The target was the bifunctional inhibitor/plant lipid transfer protein/seed storage helical domain-containing protein from Vanilla planifolia.

Target sequence: MANQRSVEILCVMLVLSLHSNSPPLASAFNCAGMALWLKGCVPYVFGMTPTPSLDCCKGVIGWRNGATSVHERRKGCLCLKALLLAPGIDLHHVAALPAMCHCNIGFPIANSTRCST

Starting minibinder: MTLEEEIRENREALAAARRERRRTRRAIREIENSPDANSPAGRRELEELRHLYAMLERVVEFYEEILEELEEEAAQ

Folding the sequences together gives this model.
């Protein structure tokens, strides 16, 4: 016979399971996650569109806000430089991206950018 | 952060990048195998996914190179 205690135990276990698994994305800042945040930017940075979409700019802002430590900002900078090596990237569009999205990221997006400082 | 922690963190990131690359490859194949592959919307979506795939290849290579260096350091 199912009773009140069995329902309460199931609810607690569901909450604990959800809580235990809740922040894998929040705790895992990395280049793959950054690429997904910037997925909306693909048409713009590859020259398919003349301006970045709203989704693109939300991703840029989300990345800037999520990179809260010097270590995370350095990792993000190195990741951006690696992404610039993808064939077909429009370097002029990429360089304009922070200004187009009104989002100061603190360094220019270019192959020459030094990420160690 | 210890060298061992740095290796583990980068291995996890590499696994995530490879997983996302596989998901993107599957999405590409699903469109290629559909009637939509020849439509203007399908061709645009394929172009976007192929560019995303190329970006994820750079992410995978980025972590592979970092891990090679870290694992050589750990073996010394």
């Amino acid at each position: 016979m199912a009773n009140q205690r069995s329902v309460e135990i199931l609810c607690v276990m569901l909450v604990l399971s959800l809580h235990s698994n809740s922040p894998p994305l929040a705790s895992a800042f990395n280049c793959a996650g950054m690429a997904l945040w910037l997925k909306g930017c693909v048409p713009y940075v590859f020259g398919m569109t003349p301006t970045p979409s709203l989704d693109c700019c939300k991703g840029v802002i989300g990345w800037r806000n999520g990179a809260t430590s010097v270590h995370e900002r350095r990792k993000g900078c190195l990741c951006l430089k690696a992404l610039l090596l993808a064939p077909g990237i429009d370097l002029h569009h990429v360089a304009a991206l922070p200004a187009m999205c009104h989002c100061n990221i603190g360094f220019p997006i270019a192959n020459s950018t030094r990420c160690s400082t | 952060m210890t060298l061992e922690e740095e290796i583990r963190e980068n291995r996890e990131a590499l696994a995530a990048a490879r997983r996302e690359r596989r998901r993107t490859r599957r999405a590409i194949r699903e469109i290629e195998n559909s009637p939509d592959a020849n439509s203007p919307a399908g061709r645009r979506e394929l172009e976007e996914l192929r560019h995303l795939y190329a970006m994820l290849e750079r992410v995978v290579e980025f972590y592979e190179e970092i891990l090679e260096e870290l694992e050589e350091e750990a073996a010394q």

Every structure and binding outcome described here was computed, and none was measured in an experiment.

The first mutant, E20D/L52V/V59A, was predicted to bind far more weakly than the starting design, which remained the incumbent. Binder E20 in helix 1 had rested against target L36, while L52 and V59 in helix 2 had met target K39 and C31/A32, respectively. All three side chains became shorter and may have lost their reach, but the mutant could not be placed reliably on the target.

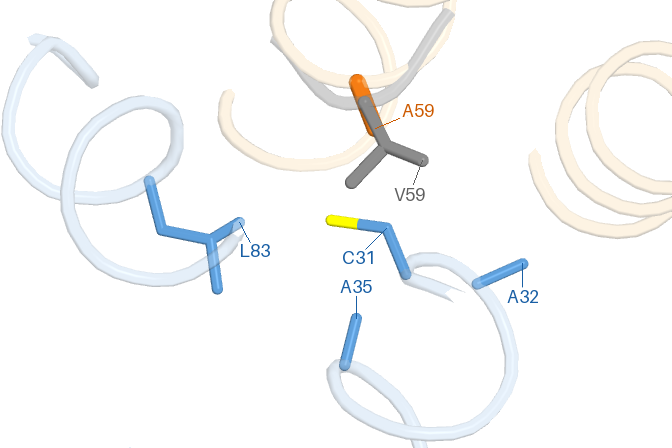
V59A overlaid on the earlier pose near target C31, A32, A35 and L83, with the old side chain gray, the new one orange and target residues blue. Throughout, dashed lines are the polar contacts of just the one model drawn; the text goes by what most predictions agree on, which may be fewer bonds.

E9D/A16L/R58H was also predicted to destabilize the complex severely and was dropped. In helix 1, E9 and A16 had only grazed target K75 and A32, whereas R58 in helix 2 had lain against target L85 and A86. Histidine might replace arginine's long, flexible chain poorly, though without a dependable binding mode the cause stayed open.

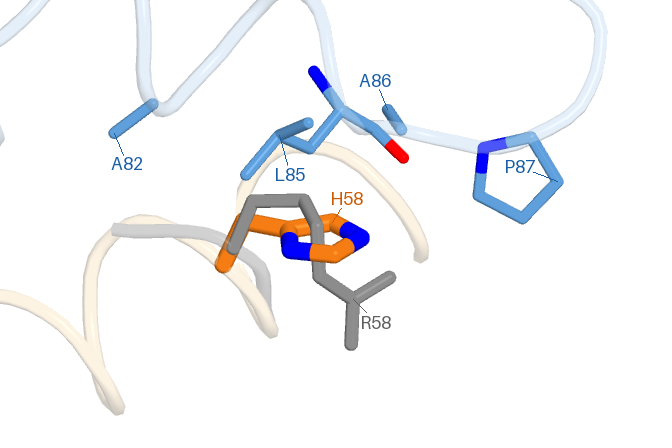
R58H beside target A82, L85, A86 and P87.

E9N alone gave much weaker predicted binding and was discarded. It removed a negative charge near target K75, but so faint a contact hardly explained why the complex became too uncertain to interpret.

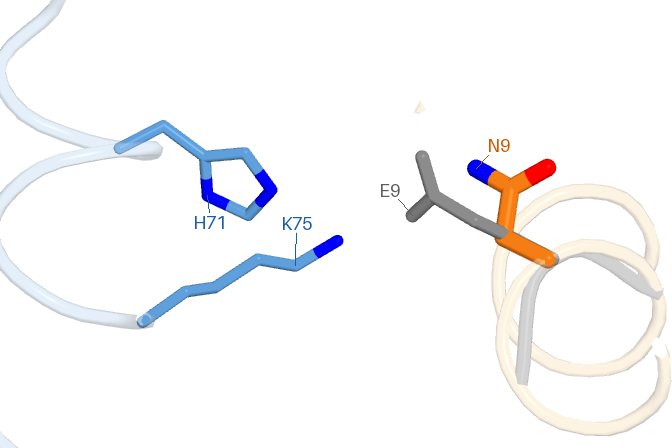
E9N overlaid on the earlier pose near target H71 and K75.

For E9D/E47S/E48S, the prediction was again far weaker binding, so the incumbent stood. Besides shortening residue 9, it cut back two helix 2 glutamates that had touched target M48, with binder E48 also reaching target P43. Serine would cover little of that nonpolar patch, although no trustworthy arrangement emerged to confirm this.

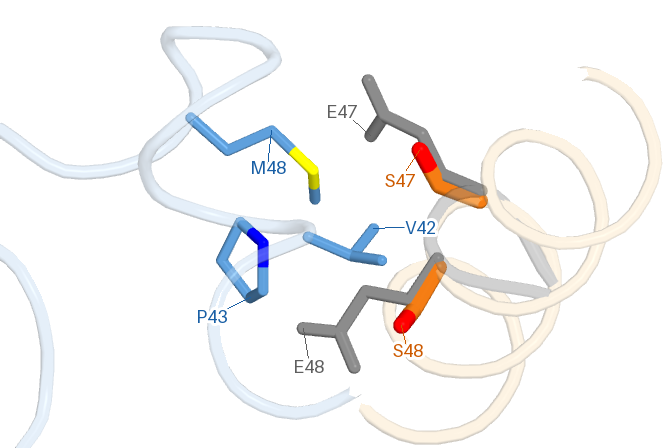
E47S and E48S overlaid on the earlier pose near target V42, P43 and M48.

H51V/R58H was predicted to destabilize the complex greatly and was set aside. Binder H51 had leaned on target V42 and F46, and R58 on target L85 and A86. The mutant's position on the target was unresolved. R58H had now appeared in two heavy losses, but never alone.

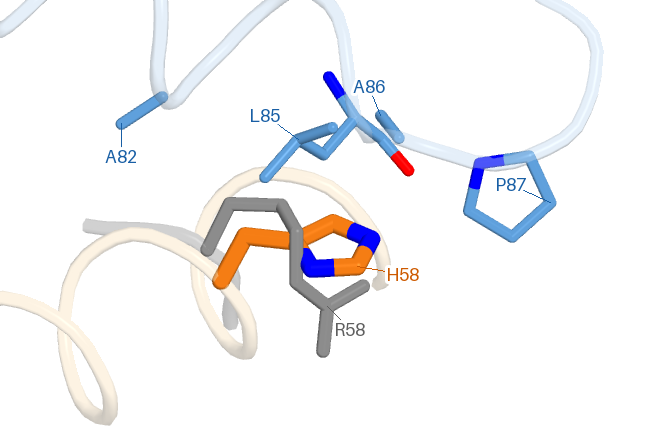
R58H overlaid on the earlier pose near target A82, L85, A86 and P87.

E48I/M55L was predicted to bind more tightly and became the incumbent. Binder I48 kept the glutamate's contacts with target P43 and M48 and added V42. Binder L55 retained methionine's partners, target F46 and L83, and binder R58 now reached L83 too. Trading a carboxylate for hydrocarbon plausibly suited this greasy surface, though the two substitutions were not separated.

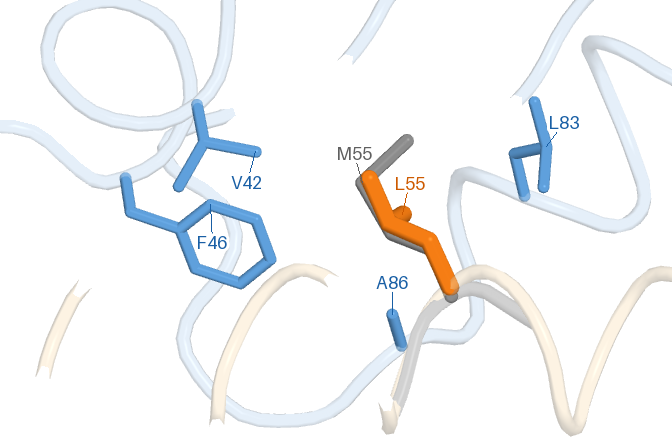
M55L among target V42, F46, L83 and A86.

E47N/F62S/Y63T brought a large predicted destabilization and was rejected. Binder N47 still met target M48, but F62 had lain against target C31, L78 and C79, and serine merely brushed A82. Binder Y63 had contacted target N30 and C31 and hydrogen-bonded to the C31 backbone, whereas threonine only skimmed C31. The binder shifted, forming an E45 salt bridge to target K39 while V59 left target A32. Losing both aromatic rings probably removed an anchor.

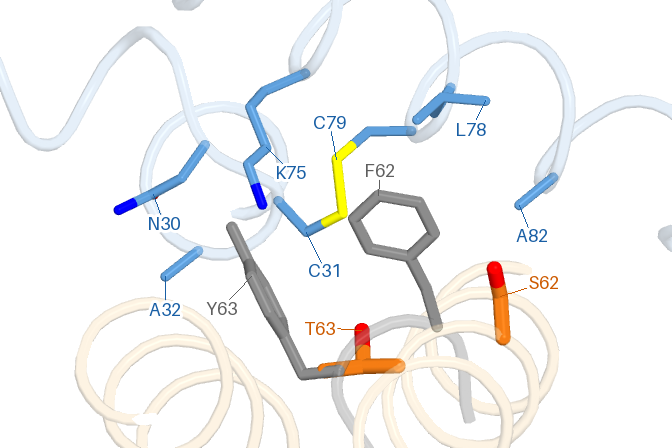
F62S and Y63T facing target N30, C31, A32, K75, L78, C79 and A82.

With A16L, predicted binding became tighter, and this mutant took over as incumbent. Alanine had made no consistent contact, while leucine reached from helix 1 to target A32. The added nonpolar contact apparently outweighed the loss of binder Y63's contact with target N30. A16L had earlier been part of a much weaker mutant, a reminder that a combination says little about each member.

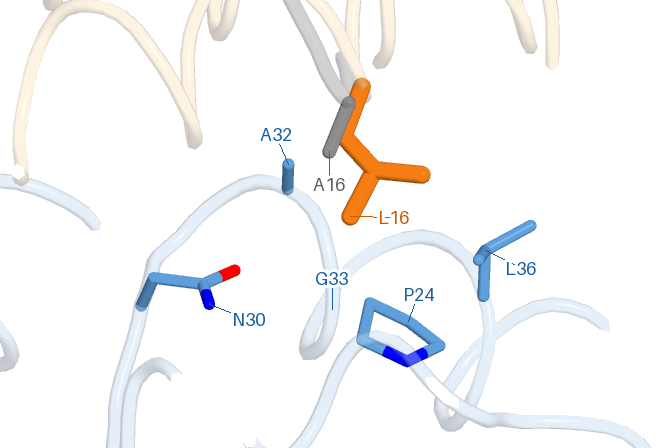
A16L near target P24, N30, A32, G33 and L36.

R44E/E47L was predicted to bind more weakly and was not kept. Both helix 2 positions had touched target M48. Leucine preserved that contact, but glutamate at 44 almost lost it, perhaps because it was shorter than arginine.

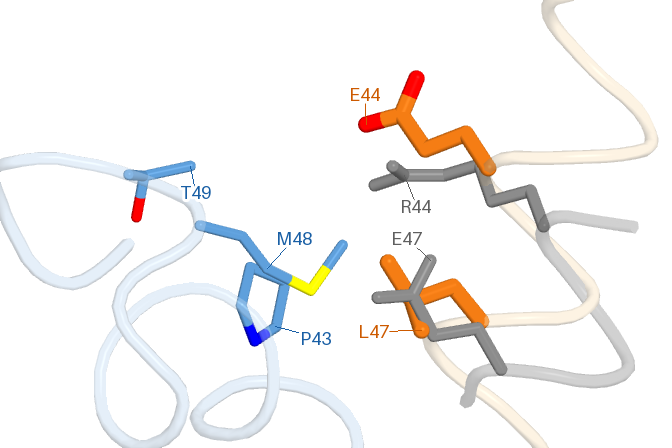
R44E and E47L beside target P43, M48 and T49.

Applied to this incumbent, E9N was predicted to destabilize the complex and was again discarded. Glutamate had just brushed target S27, and asparagine had no regular partner. That small difference offered little explanation.

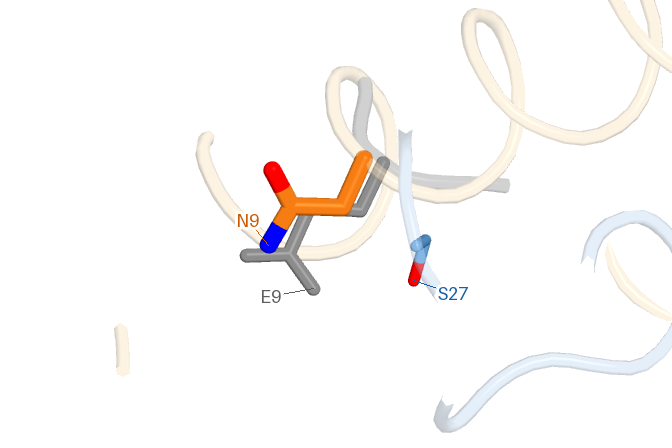
E9N near target S27.

E47R/R58I/V59I was predicted to stabilize the complex and became the new incumbent. Binder R47 made little contact with target M48. Binder I58 kept target L83 and A86 and exchanged L85 for A82, while I59 kept target C31 and exchanged A32 for L83. The paired isoleucines may have enclosed L83 more snugly, although no substitution was isolated. Elsewhere, binder E45 formed a salt bridge with target K39, binder I48 also reached K39, and binder E20 met target A35. Contacts from binder A13 to target N30 and from binder F62 to target C31 disappeared.

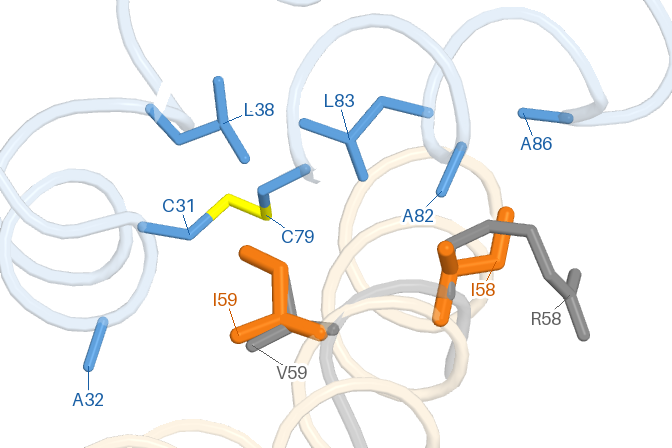
R58I and V59I among target C31, A32, L38, C79, A82, L83 and A86.

E9N/Y63H left predicted binding essentially unchanged, and the incumbent stayed. Asparagine removed a negative charge that now sat near target E72. Binder H63 covered target C31 and A32 as tyrosine had, keeping the hydrogen bond to the A32 backbone but losing the one to C31, and binder F62 regained target C31. A smaller ring able to donate a hydrogen bond seemed adequate here.

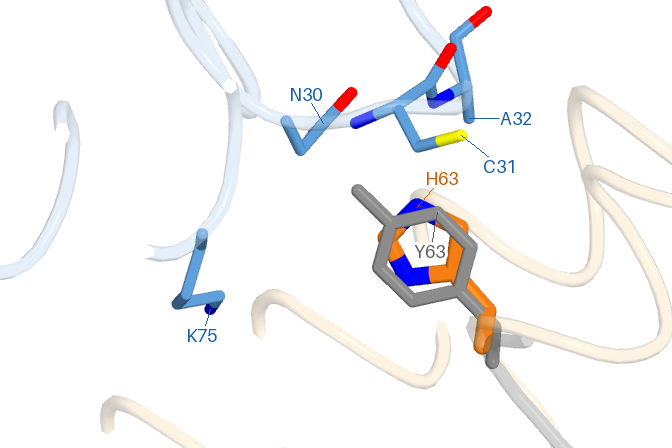
Y63H beside target N30, C31, A32 and K75.

E9N/H51N/Y63H was likewise predicted to bind about as tightly as the incumbent and did not replace it. Binder N9 had no lasting contact, and H63 behaved as before, with F62 gaining target C31 but losing K75. Binder N51 held target F46 and gave up V42, suggesting that histidine's contact with V42 was dispensable.

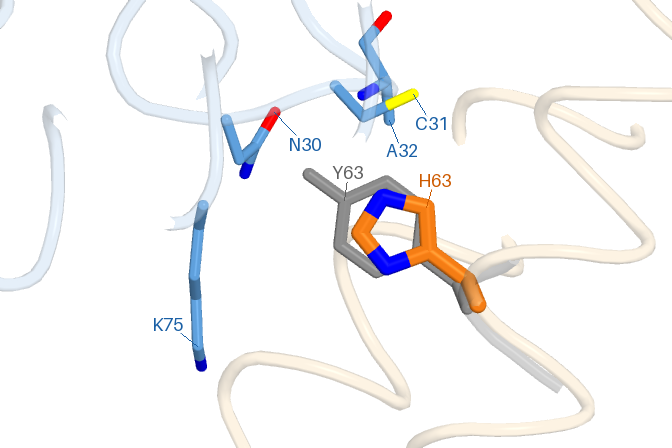
Y63H near target N30, C31, A32 and K75.

Weaker binding was predicted for E9N/H51N/L52W, which was dropped. The two asparagines repeated their earlier behavior. Binder L52 had fitted against target L38, K39 and V42, and tryptophan exchanged L38 for A35. Target K39 also lost its salt bridge to binder E45 and its contacts with binder I48 and L49, as though the bulky ring had displaced it.

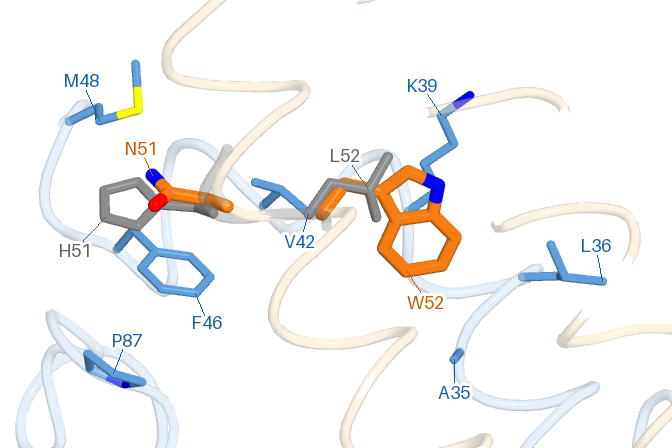
L52W and H51N near target A35, L36, K39, V42, F46 and M48.

E9N/L52W was also predicted to destabilize the complex and was passed over. Binder N9 only grazed target A26, and W52 again traded target L38 for A35. Binder E45 and I48 lost target K39, and binder E20 lost target A35. Retaining H51 had therefore not rescued the mutant.

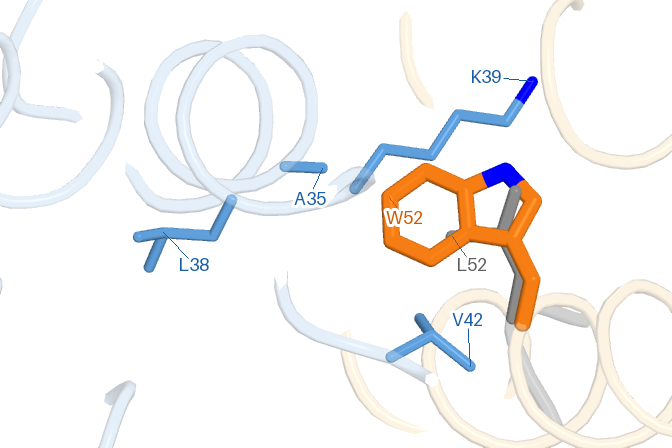
L52W among target A35, L38, K39 and V42.

E9N/R29E/H51N made no appreciable difference to predicted binding, leaving the incumbent in place. Position 29 in helix 1 stayed clear of the target with either charge, N9 had no steady partner, and N51 kept only target F46. This pointed to tryptophan as the problem in the two preceding mutants.

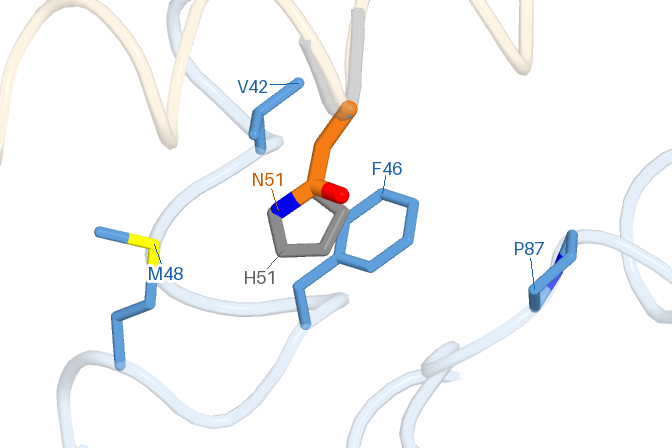
H51N beside target V42, F46, M48 and P87.

E45M/L55I was predicted to bind far more weakly and was rejected. Methionine could not make binder E45's salt bridge to target K39, and isoleucine moved the branch point of a leucine that had nestled among target L38, F46 and L83. Either could have mattered, and the modelled complex was too uncertain to tell.

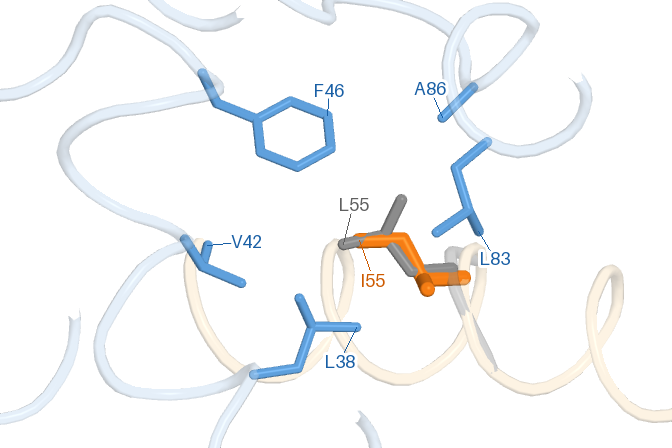
L55I overlaid on the earlier pose near target L38, V42, F46, L83 and A86.

L52W by itself gave weaker predicted binding, so the incumbent was retained. Tryptophan touched target A35, L36, K39 and V42 but left L38, and binder E45, I48 and L49 all lost target K39. This substitution was thus sufficient for the loss, probably because its new contacts could not repay the disruption around that lysine.

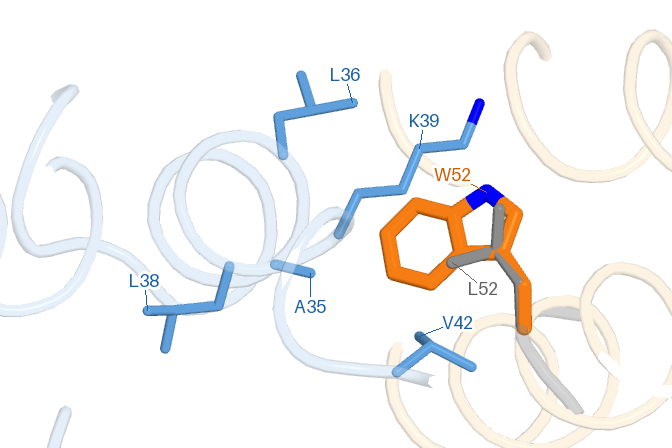
L52W among target A35, L36, L38, K39 and V42.

The best design carried A16L/E47R/E48I/M55L/R58I/V59I. It was predicted to bind far more tightly than the start, with a confidently modelled interface.

Final sequence: MTLEEEIRENREALALARRERRRTRRAIREIENSPDANSPAGRRELRILRHLYALLEIIVEFYEEILEELEEEAAQ

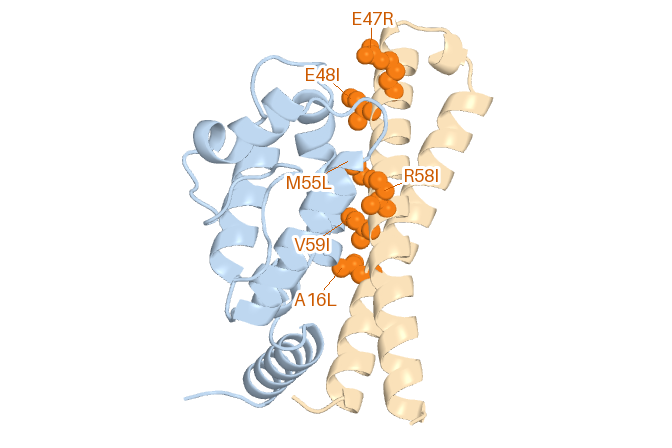
The final complex, with the target pale blue, the binder pale orange and side chains that differ from the start shown as orange spheres.

Overall, the predictions favored a stripe of medium-sized aliphatic side chains along binder helix 2. I48 and L52 flanked target K39 and V42, L55 met target L38, F46 and L83, and I58 and I59 converged on L83. Binder E45 supplied a negative partner for target K39. Farther along, rings were favored, with binder F62 against target K75, L78 and C79, and tyrosine or histidine at 63 hydrogen-bonding to the target backbone around A32. Helix 1 contributed leucine at 16 against target A32 and L36, a substitution predicted to tighten binding on its own. Binder position 51 accepted histidine or asparagine beside target F46, and position 29 tolerated either charge in the combination tried.

The predictions disfavored tryptophan at binder position 52 and, less certainly because they came in groups, small polar residues at 48, 62 and 63, shortening at 20, 52 and 59, histidine at 58, and the pairs R44E/E47L and E45M/L55I. They also gave no reason to replace binder E9, despite its nearness to target E72, since no mutant that changed it was predicted to bind more tightly.